Minibinder variants against a bacterial ACT domain-containing protein

The binder covers a face of β-strands and adjoining loops on a bacterial ACT domain-containing protein. Leucine, isoleucine and phenylalanine side chains lie exposed there, alongside charged and polar residues.

The target sequence, which may be one domain of the protein: MKRYFALSAIGKDRPGIVADVSGLIYECGGNLEDSRMTRLGLLILLSGSGEEFQYRLSTGCKRLEWEKHLSIFLTPLEAFEGKPGEKGRIDLYELSTTGMDRMGIVHRVSRLLADHGINIADMQTRATPSPESGSPIFTMKILLEVPASVSAQALLKELNRLGEELAIDISLKKS

The starting design, a two-helix minibinder of 73 residues: GEADDAGLSPEEREEKRRALYRRAYEQAKENHIEYQRRLRRAEAAGASSRRVEMYRAGLKVLQQQKVEFLAQA

Predicted structure:
């Protein structure tokens, strides 16, 4: 059965990164489906068949990390094999948070969104000094793809409860 | 670890790890934008459903990576 993966490689920008990673994929019997290289790193969408492919690719990725001083993230594209959704109508919302607890905001909000089956289209964060104390104020803006089957009123109610628990301001605005 | 880590304090190692995750976050963010554009172009060009679904799955991974990497930065 053919399986798909995303491979992200981060390290010093050099011409050999693409050759090393693509070579490994081909040695494992895989196919390079699409790629993008920037000074930030290499992203490859790839495919391969059989249980040995994933094991060999994963092992080879660990070897490249050690030998070439790369950080490699290999992630299966499991939803690709799933059920392509018969998606109902999707509404776009912007979720905004403001508060002092960066780690709590990201984790708790992300879990709540996942529990409601809400996809994140974009996320931006920023820290700015408080005018009153100089301490960092952390803001986060997330663009959400909310299925019409999800009640925006119920979602906002859950988000408000979370904001009270974390002592942060949370707002939800339809885009 | 790497030889570069041998002389680092615990705080210096943590800073190095956070810098990696900040870079990984920025990479995922830039790639998410580019692959949204590639998906739109593939759809407009009548690309196969297999290829369109591959791009959509890749975008979901990039979105998960943005959240996870930022949380670790």
């Amino acid at each position: 059965m053919k399986r798909y993966f995303a491979l992200s490689a981060i390290g010093k920008d050099r011409p050999g990164i693409v050759a090393d990673v693509s070579g490994l994929i081909y040695e494992c019997g895989g196919n390079l489906e699409d790629s993008r290289m920037t000074r930030l790193g290499l992203l490859i969408l790839l495919s391969g068949s059989g249980e040995e492919f994933q094991y060999r690719l994963s092992t080879g990725c660990k070897r490249l990390e050690w030998e070439k001083h790369l950080s490699i993230f290999l992630t299966p594209l499991e939803a690709f094999e799933g059920k392509p959704g018969e998606k109902g109508r999707i509404d776009l919302y912007e979720l905004s948070t403001t508060g002092m607890d960066r780690m709590g905001i990201v984790h708790r909000v992300s879990r709540l969104l996942a529990d409601h089956g809400i996809n994140i289209a974009d996320m931006q964060t920023r820290a700015t000094p408080s005018p009153e104390s100089g301490s960092p104020i952390f803001t986060m803006k997330i663009l959400l793809e909310v299925p019409a089957s999800v009640s925006a009123q119920a979602l906002l109610k859950e988000l408000n409860r979370l904001g009270e628990e974390l002592a942060i301001d949370i707002s939800l605005k339809k885009s | 670890g790497e030889a570069d880590d041998a002389g680092l304090s615990p705080e210096e190692r943590e800073e190095k790890r956070r810098a990696l995750y900040r870079r990984a976050y920025e990479q995922a963010k830039e790639n998410h934008i580019e692959y949204q554009r590639r998906l739109r172009r593939a759809e407009a060009a009548g690309a196969s459903s297999r290829r369109v679904e591959m791009y959509r799955a890749g975008l979901k991974v990039l979105q998960q990576q943005k959240v996870e990497f930022l949380a670790q930065a």

Every structure and binding outcome described here is computed rather than measured. Each variant is built on and compared with the template, the best design so far, and its edits carry forward only if it becomes the new template.

K60V replaces a lysine in the binder's second helix that has no steady target contact. Computed binding goes down sharply, and the variant cannot be placed reliably on the target. The contacts do not explain this, though β-branched valine generally suits a helix less well than lysine.

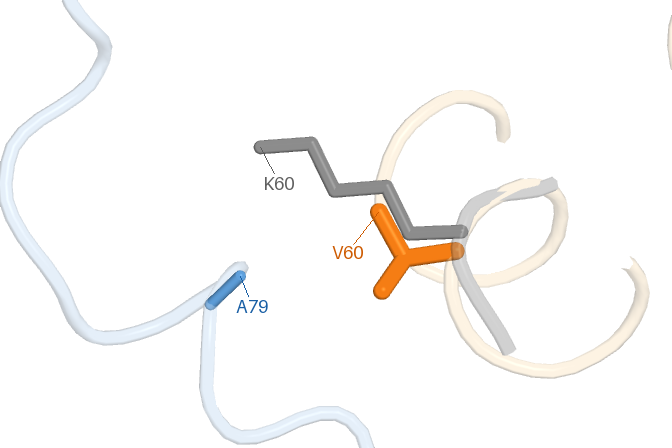
K60V laid onto the template's pose near target A79, with the old side chain gray, the new one orange and the target blue. The close-ups each come from a single predicted structure, whose polar contacts are dashed; the text counts only contacts that most of the models share.

A57W edits a second-helix alanine that rests against target L77 and F80. The result is a large predicted loss. No dependable binding mode emerges, probably because the indole ring needs far more room than this spot offers.

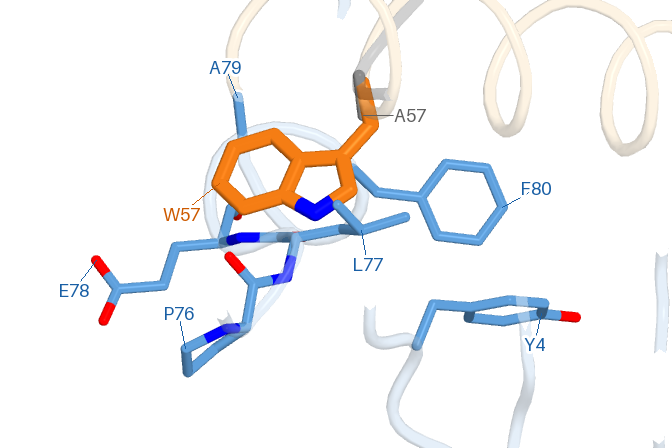
A57W laid onto the template's pose, among target Y4, L77, E78 and F80.

M54K changes a second-helix methionine nestled among target Y4, E33, L45 and F80. Computed binding falls steeply, leaving the binder's placement uncertain. Lysine has a similar reach, but burying its charge in this largely hydrophobic patch is likely costly, even with target E33 nearby.

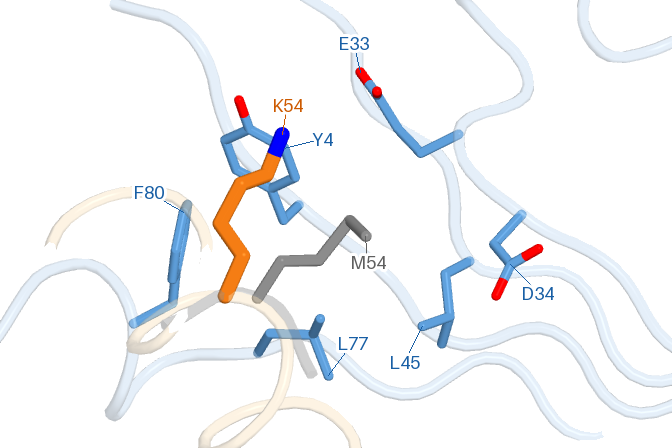
M54K laid onto the template's pose, with target Y4, E33, L45 and F80.

A57G removes the methyl group that meets target L77 and F80. This brings a large predicted loss and no settled complex. Glycine gives up packing and tends to loosen helices, so together with the tryptophan result it suggests that the position needs a small side chain.

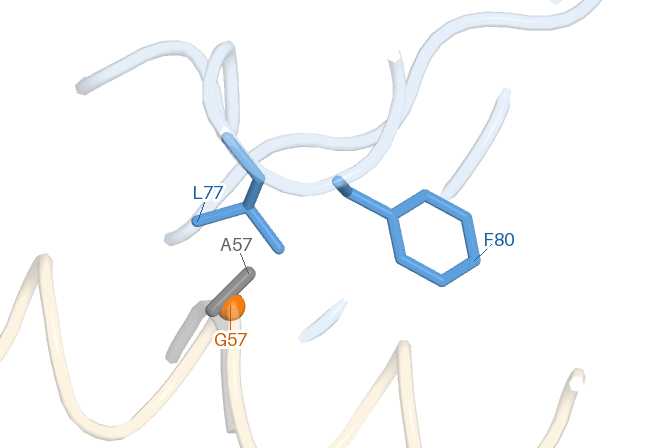
A57G laid onto the template's pose, beside target L77 and F80.

Q65T shortens a second-helix glutamine that only grazes target F73 and T75. Computed binding goes far down, and the binder finds no clear seat. Such light contacts hardly account for that, and threonine's weaker preference for helices may contribute.

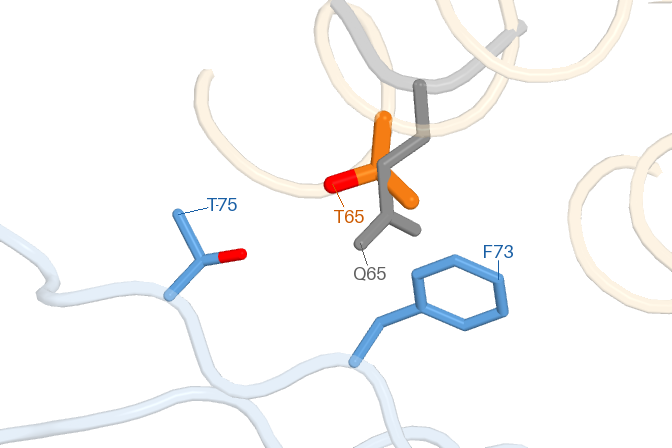
Q65T laid onto the template's pose, near target F73 and T75.

G1S alters the binder's first residue, a loop glycine with no lasting hold on the target. Computed binding goes up, and the variant becomes the template. The serine makes no steady contact either, so the interface offers no explanation.

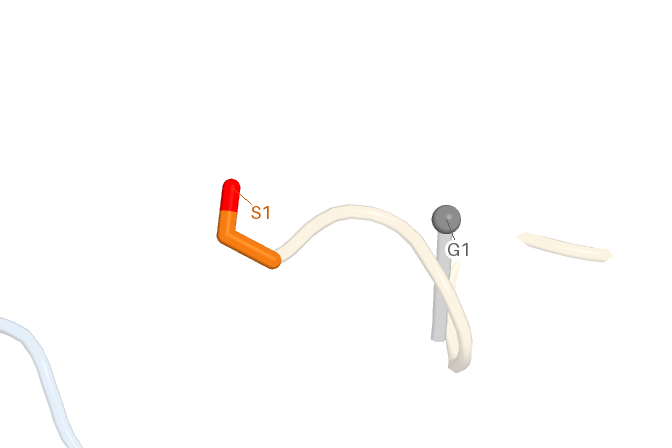
G1S with the old binder laid onto the new pose and no target residue close enough to draw.

V67L enlarges a valine late in the second helix that lies against target I120. A large predicted loss follows, with no trustworthy arrangement of the two chains. Leucine is also hydrophobic and favors helices, so its extra length or different shape may be the difficulty.

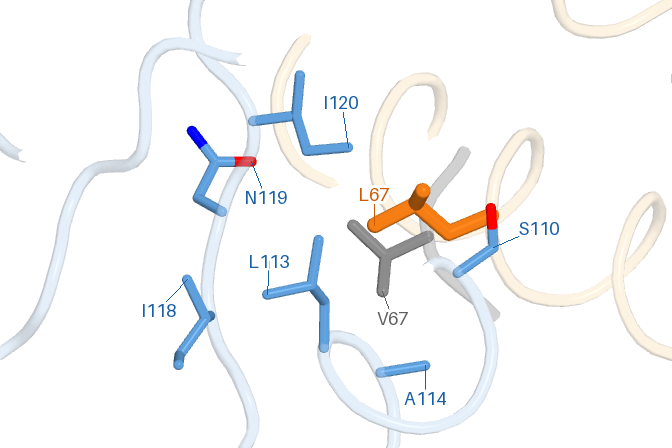
V67L with target S110, L113, A114 and I120.

Q27V and L70K come together. In the first helix, binder Q27 lies against target I10 and L40 and hydrogen-bonds to the backbone of L42, while in the second, binder L70 touches target V106 and M123. Computed binding drops heavily, and the complex is poorly defined. Valine cannot make that side-chain hydrogen bond, and lysine brings charge to a hydrophobic contact, so either edit could be responsible.

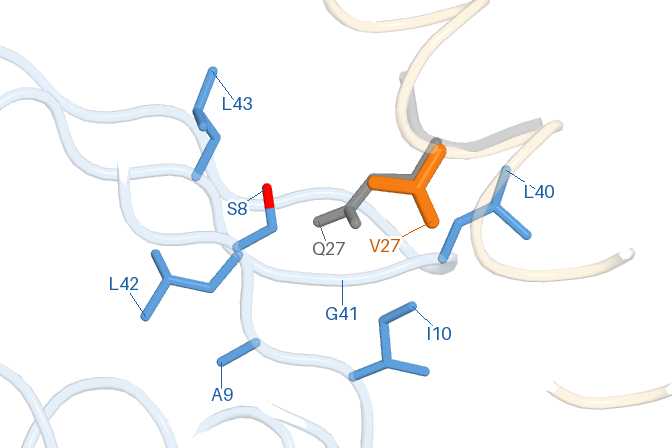
Q27V with target S8, I10, L40 and L42.

R23E and R51L replace an arginine in each helix. Binder R23 leans on target I10 and hydrogen-bonds to the backbone of G11, R39 and L40, and binder R51 bonds to the backbone of target E33. The predicted loss is large, with no reliable placement. Neither new side chain can donate hydrogen bonds to backbone carbonyls, a plausible cause that cannot be pinned on either edit.

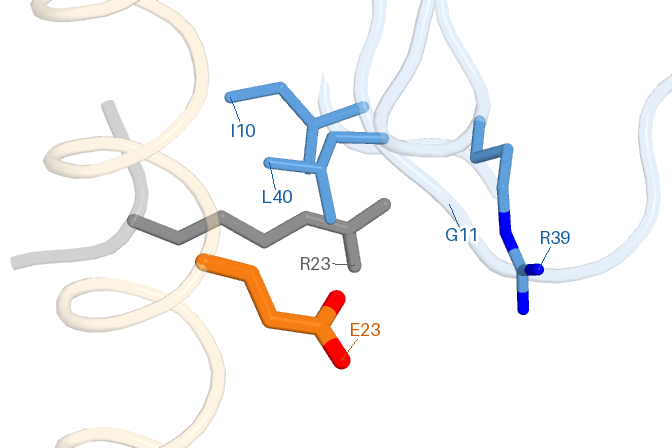
R23E with target I10, G11, R39 and L40.

E53N swaps a second-helix glutamate, which has no steady target contact in this template, for a shorter, neutral amide. Computed binding goes up strongly, and E53N joins G1S in the template. The new asparagine settles against target F80. Elsewhere, binder K60 gains a salt bridge with target E78 and binder Q27 a hydrogen bond to target S8, while binder R23 loses its bond to the backbone of target G11. Removing a negative charge may let the helix sit more comfortably against the acidic target loop carrying E78 and E81.

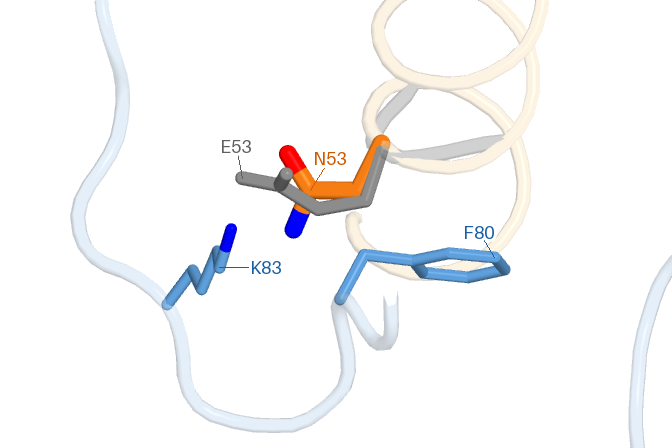
E53N with the old binder laid onto the new pose, beside target F80 and K83.

Q36H and R56H put a histidine in each helix. Binder Q36 hydrogen-bonds to target E145, and binder R56 lies against target E86. The pair gives a large predicted loss, and the binder's position becomes uncertain. Histidine is less flexible and mostly neutral, so it may serve these glutamates poorly at either site.

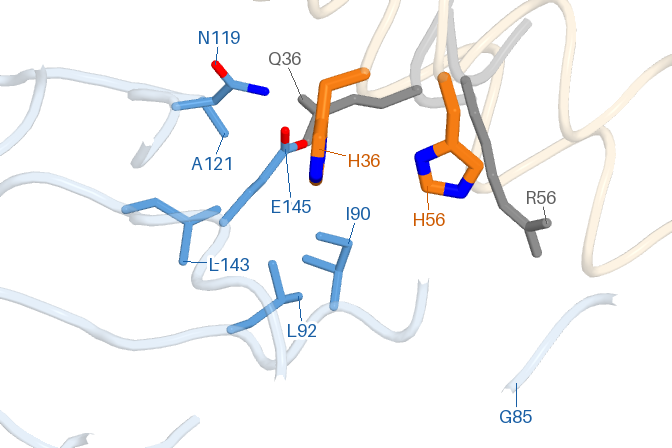
Q36H and R56H with target G85, I90, N119 and E145.

A24Y and R56N change a first-helix alanine touching target F73 and the arginine beside target E86. Computed binding goes down a long way. The tyrosine meets target I10 and S71 instead of F73, and the asparagine has no steady partner. Binder L20 also leaves target I10, and binder Y21 leaves target F73. The bulky ring may displace its neighbors, although losing the arginine could matter as much.

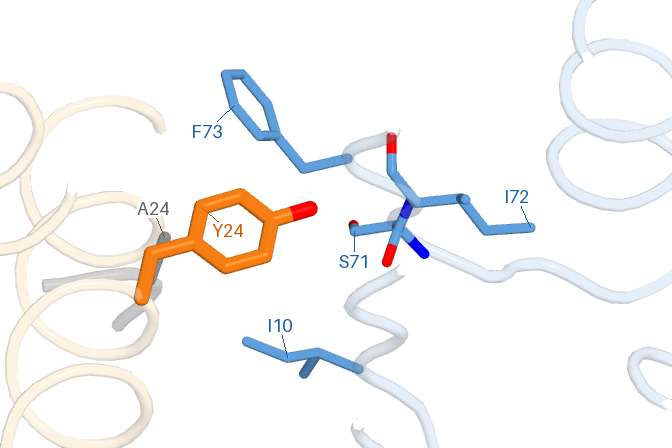
A24Y with target I10, S71, I72 and F73.

A6G and H32Q edit a binder loop alanine without steady target contacts and a first-helix histidine that hydrogen-bonds to target N119. The outcome is a large predicted loss. The glycine stays free of the target and the glutamine only brushes target I120 and A121, although binder Q65 gains a hydrogen bond to target T75. The missing histidine bond is one possible cause, and a looser loop is another.

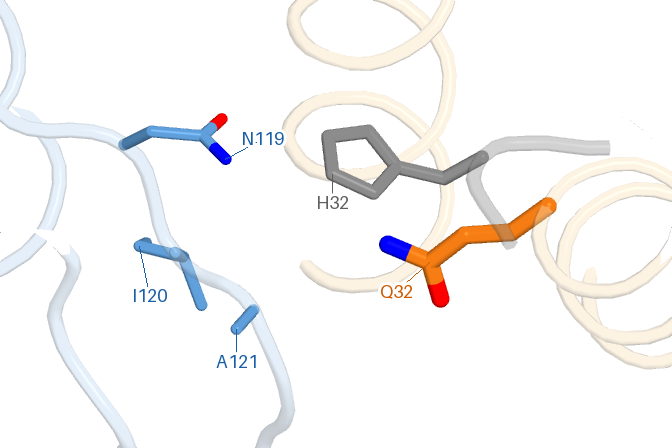
H32Q with target N119, I120 and A121.

R23A and R51E are made together. In this template, binder R23 touches target I10 and L40, bonds to the L40 backbone and sits near the like-charged target R14. Binder R51 bonds to the backbone of target E33 and forms a salt bridge with D34. Computed binding falls sharply. The binder adopts a different pose, with the alanine against target F80 and the glutamate unpartnered. The arginines may help fix the orientation, and an acid would plausibly be repelled by target E33 and D34, but neither edit is tested alone.

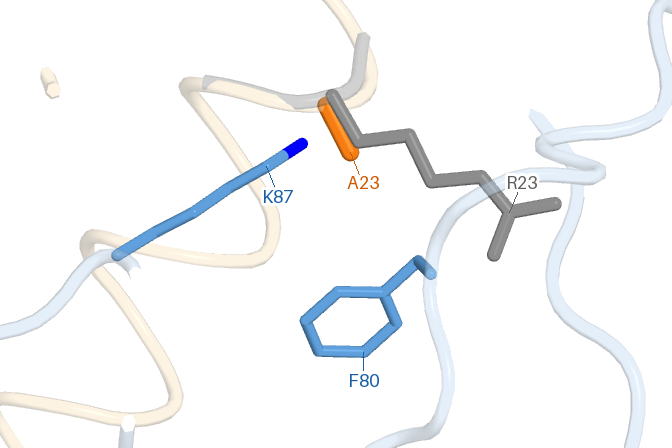
R23A with the old binder laid onto the new pose, near target F80 and K87.

Y21E replaces a first-helix tyrosine that rests on target F73. The predicted loss is large. The glutamate makes no lasting contact, and although binder R50 now lies against target Y4, binder Q27, Y35 and M54 lose their contacts with target S8, S35 and F80, respectively. The aromatic pairing probably helps seat both helices.

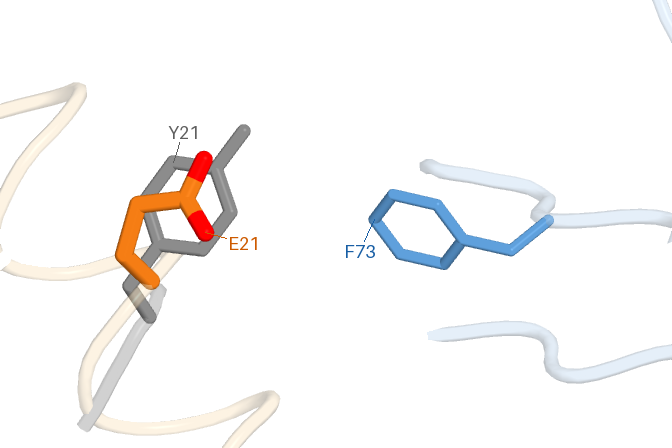
Y21E beside target F73.

A3W and Q27F introduce aromatic rings. Binder A3 is a loop residue with no steady target contact, while binder Q27 touches target I10 and L40 and hydrogen-bonds to S8 and the L42 backbone. Computed binding goes up, and both edits enter the template. The phenylalanine lies across target S8, T38, L40, G41, L42 and L43, and the tryptophan finds no regular partner. The pose shifts, with binder E30 gaining packing and a hydrogen bond at target T38 and binder Y35 losing its bond to the target S35 backbone. The ring may repay the lost hydrogen bonds with broad packing that valine could not supply, though a contribution from A3W cannot be excluded.

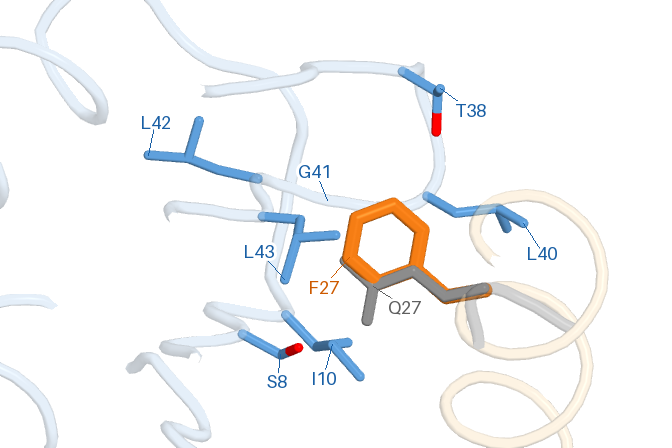
Q27F with target S8, T38, L40, G41, L42 and L43.

The best design overall carries G1S, A3W, Q27F and E53N, and shows a large predicted gain over the start.

Its sequence: SEWDDAGLSPEEREEKRRALYRRAYEFAKENHIEYQRRLRRAEAAGASSRRVNMYRAGLKVLQQQKVEFLAQA

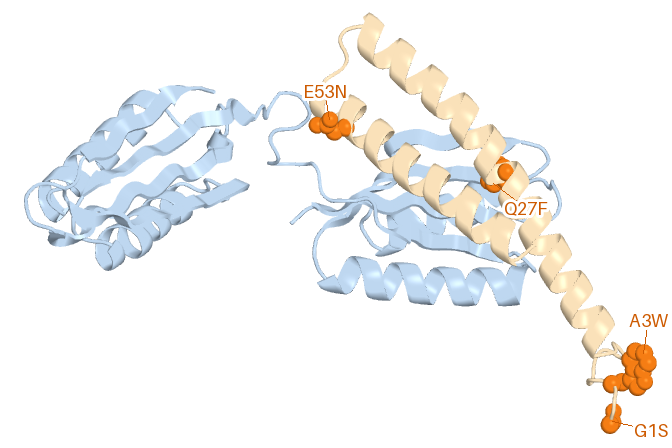
The whole final complex, with the target pale blue, the binder pale orange and the side chains that differ from the start as orange spheres.

The predictions favor a binder that fits closely over the target's hydrophobic strands and loops. On the first helix, that means an aromatic residue at 21 against target F73 and, on the evidence of paired edits, alanine at 24 and phenylalanine at 27, the latter reaching target L40 through L43. On the second, they favor hydrophobic methionine at 54 among target Y4, L45 and F80, small alanine at 57, neutral asparagine at 53, and lysine at 60 within reach of target E78.

Polar contacts surround this packing. Arginines at binder 23 and 51 bond to the target backbone and appear worth keeping, while binder N31, Y35 and R38 engage target D34 and R36 but remain untested. The predictions argue against charge at binder 21 or 54, tryptophan or glycine at 57, β-branched residues at 60 or 65, and leucine in place of valine at 67.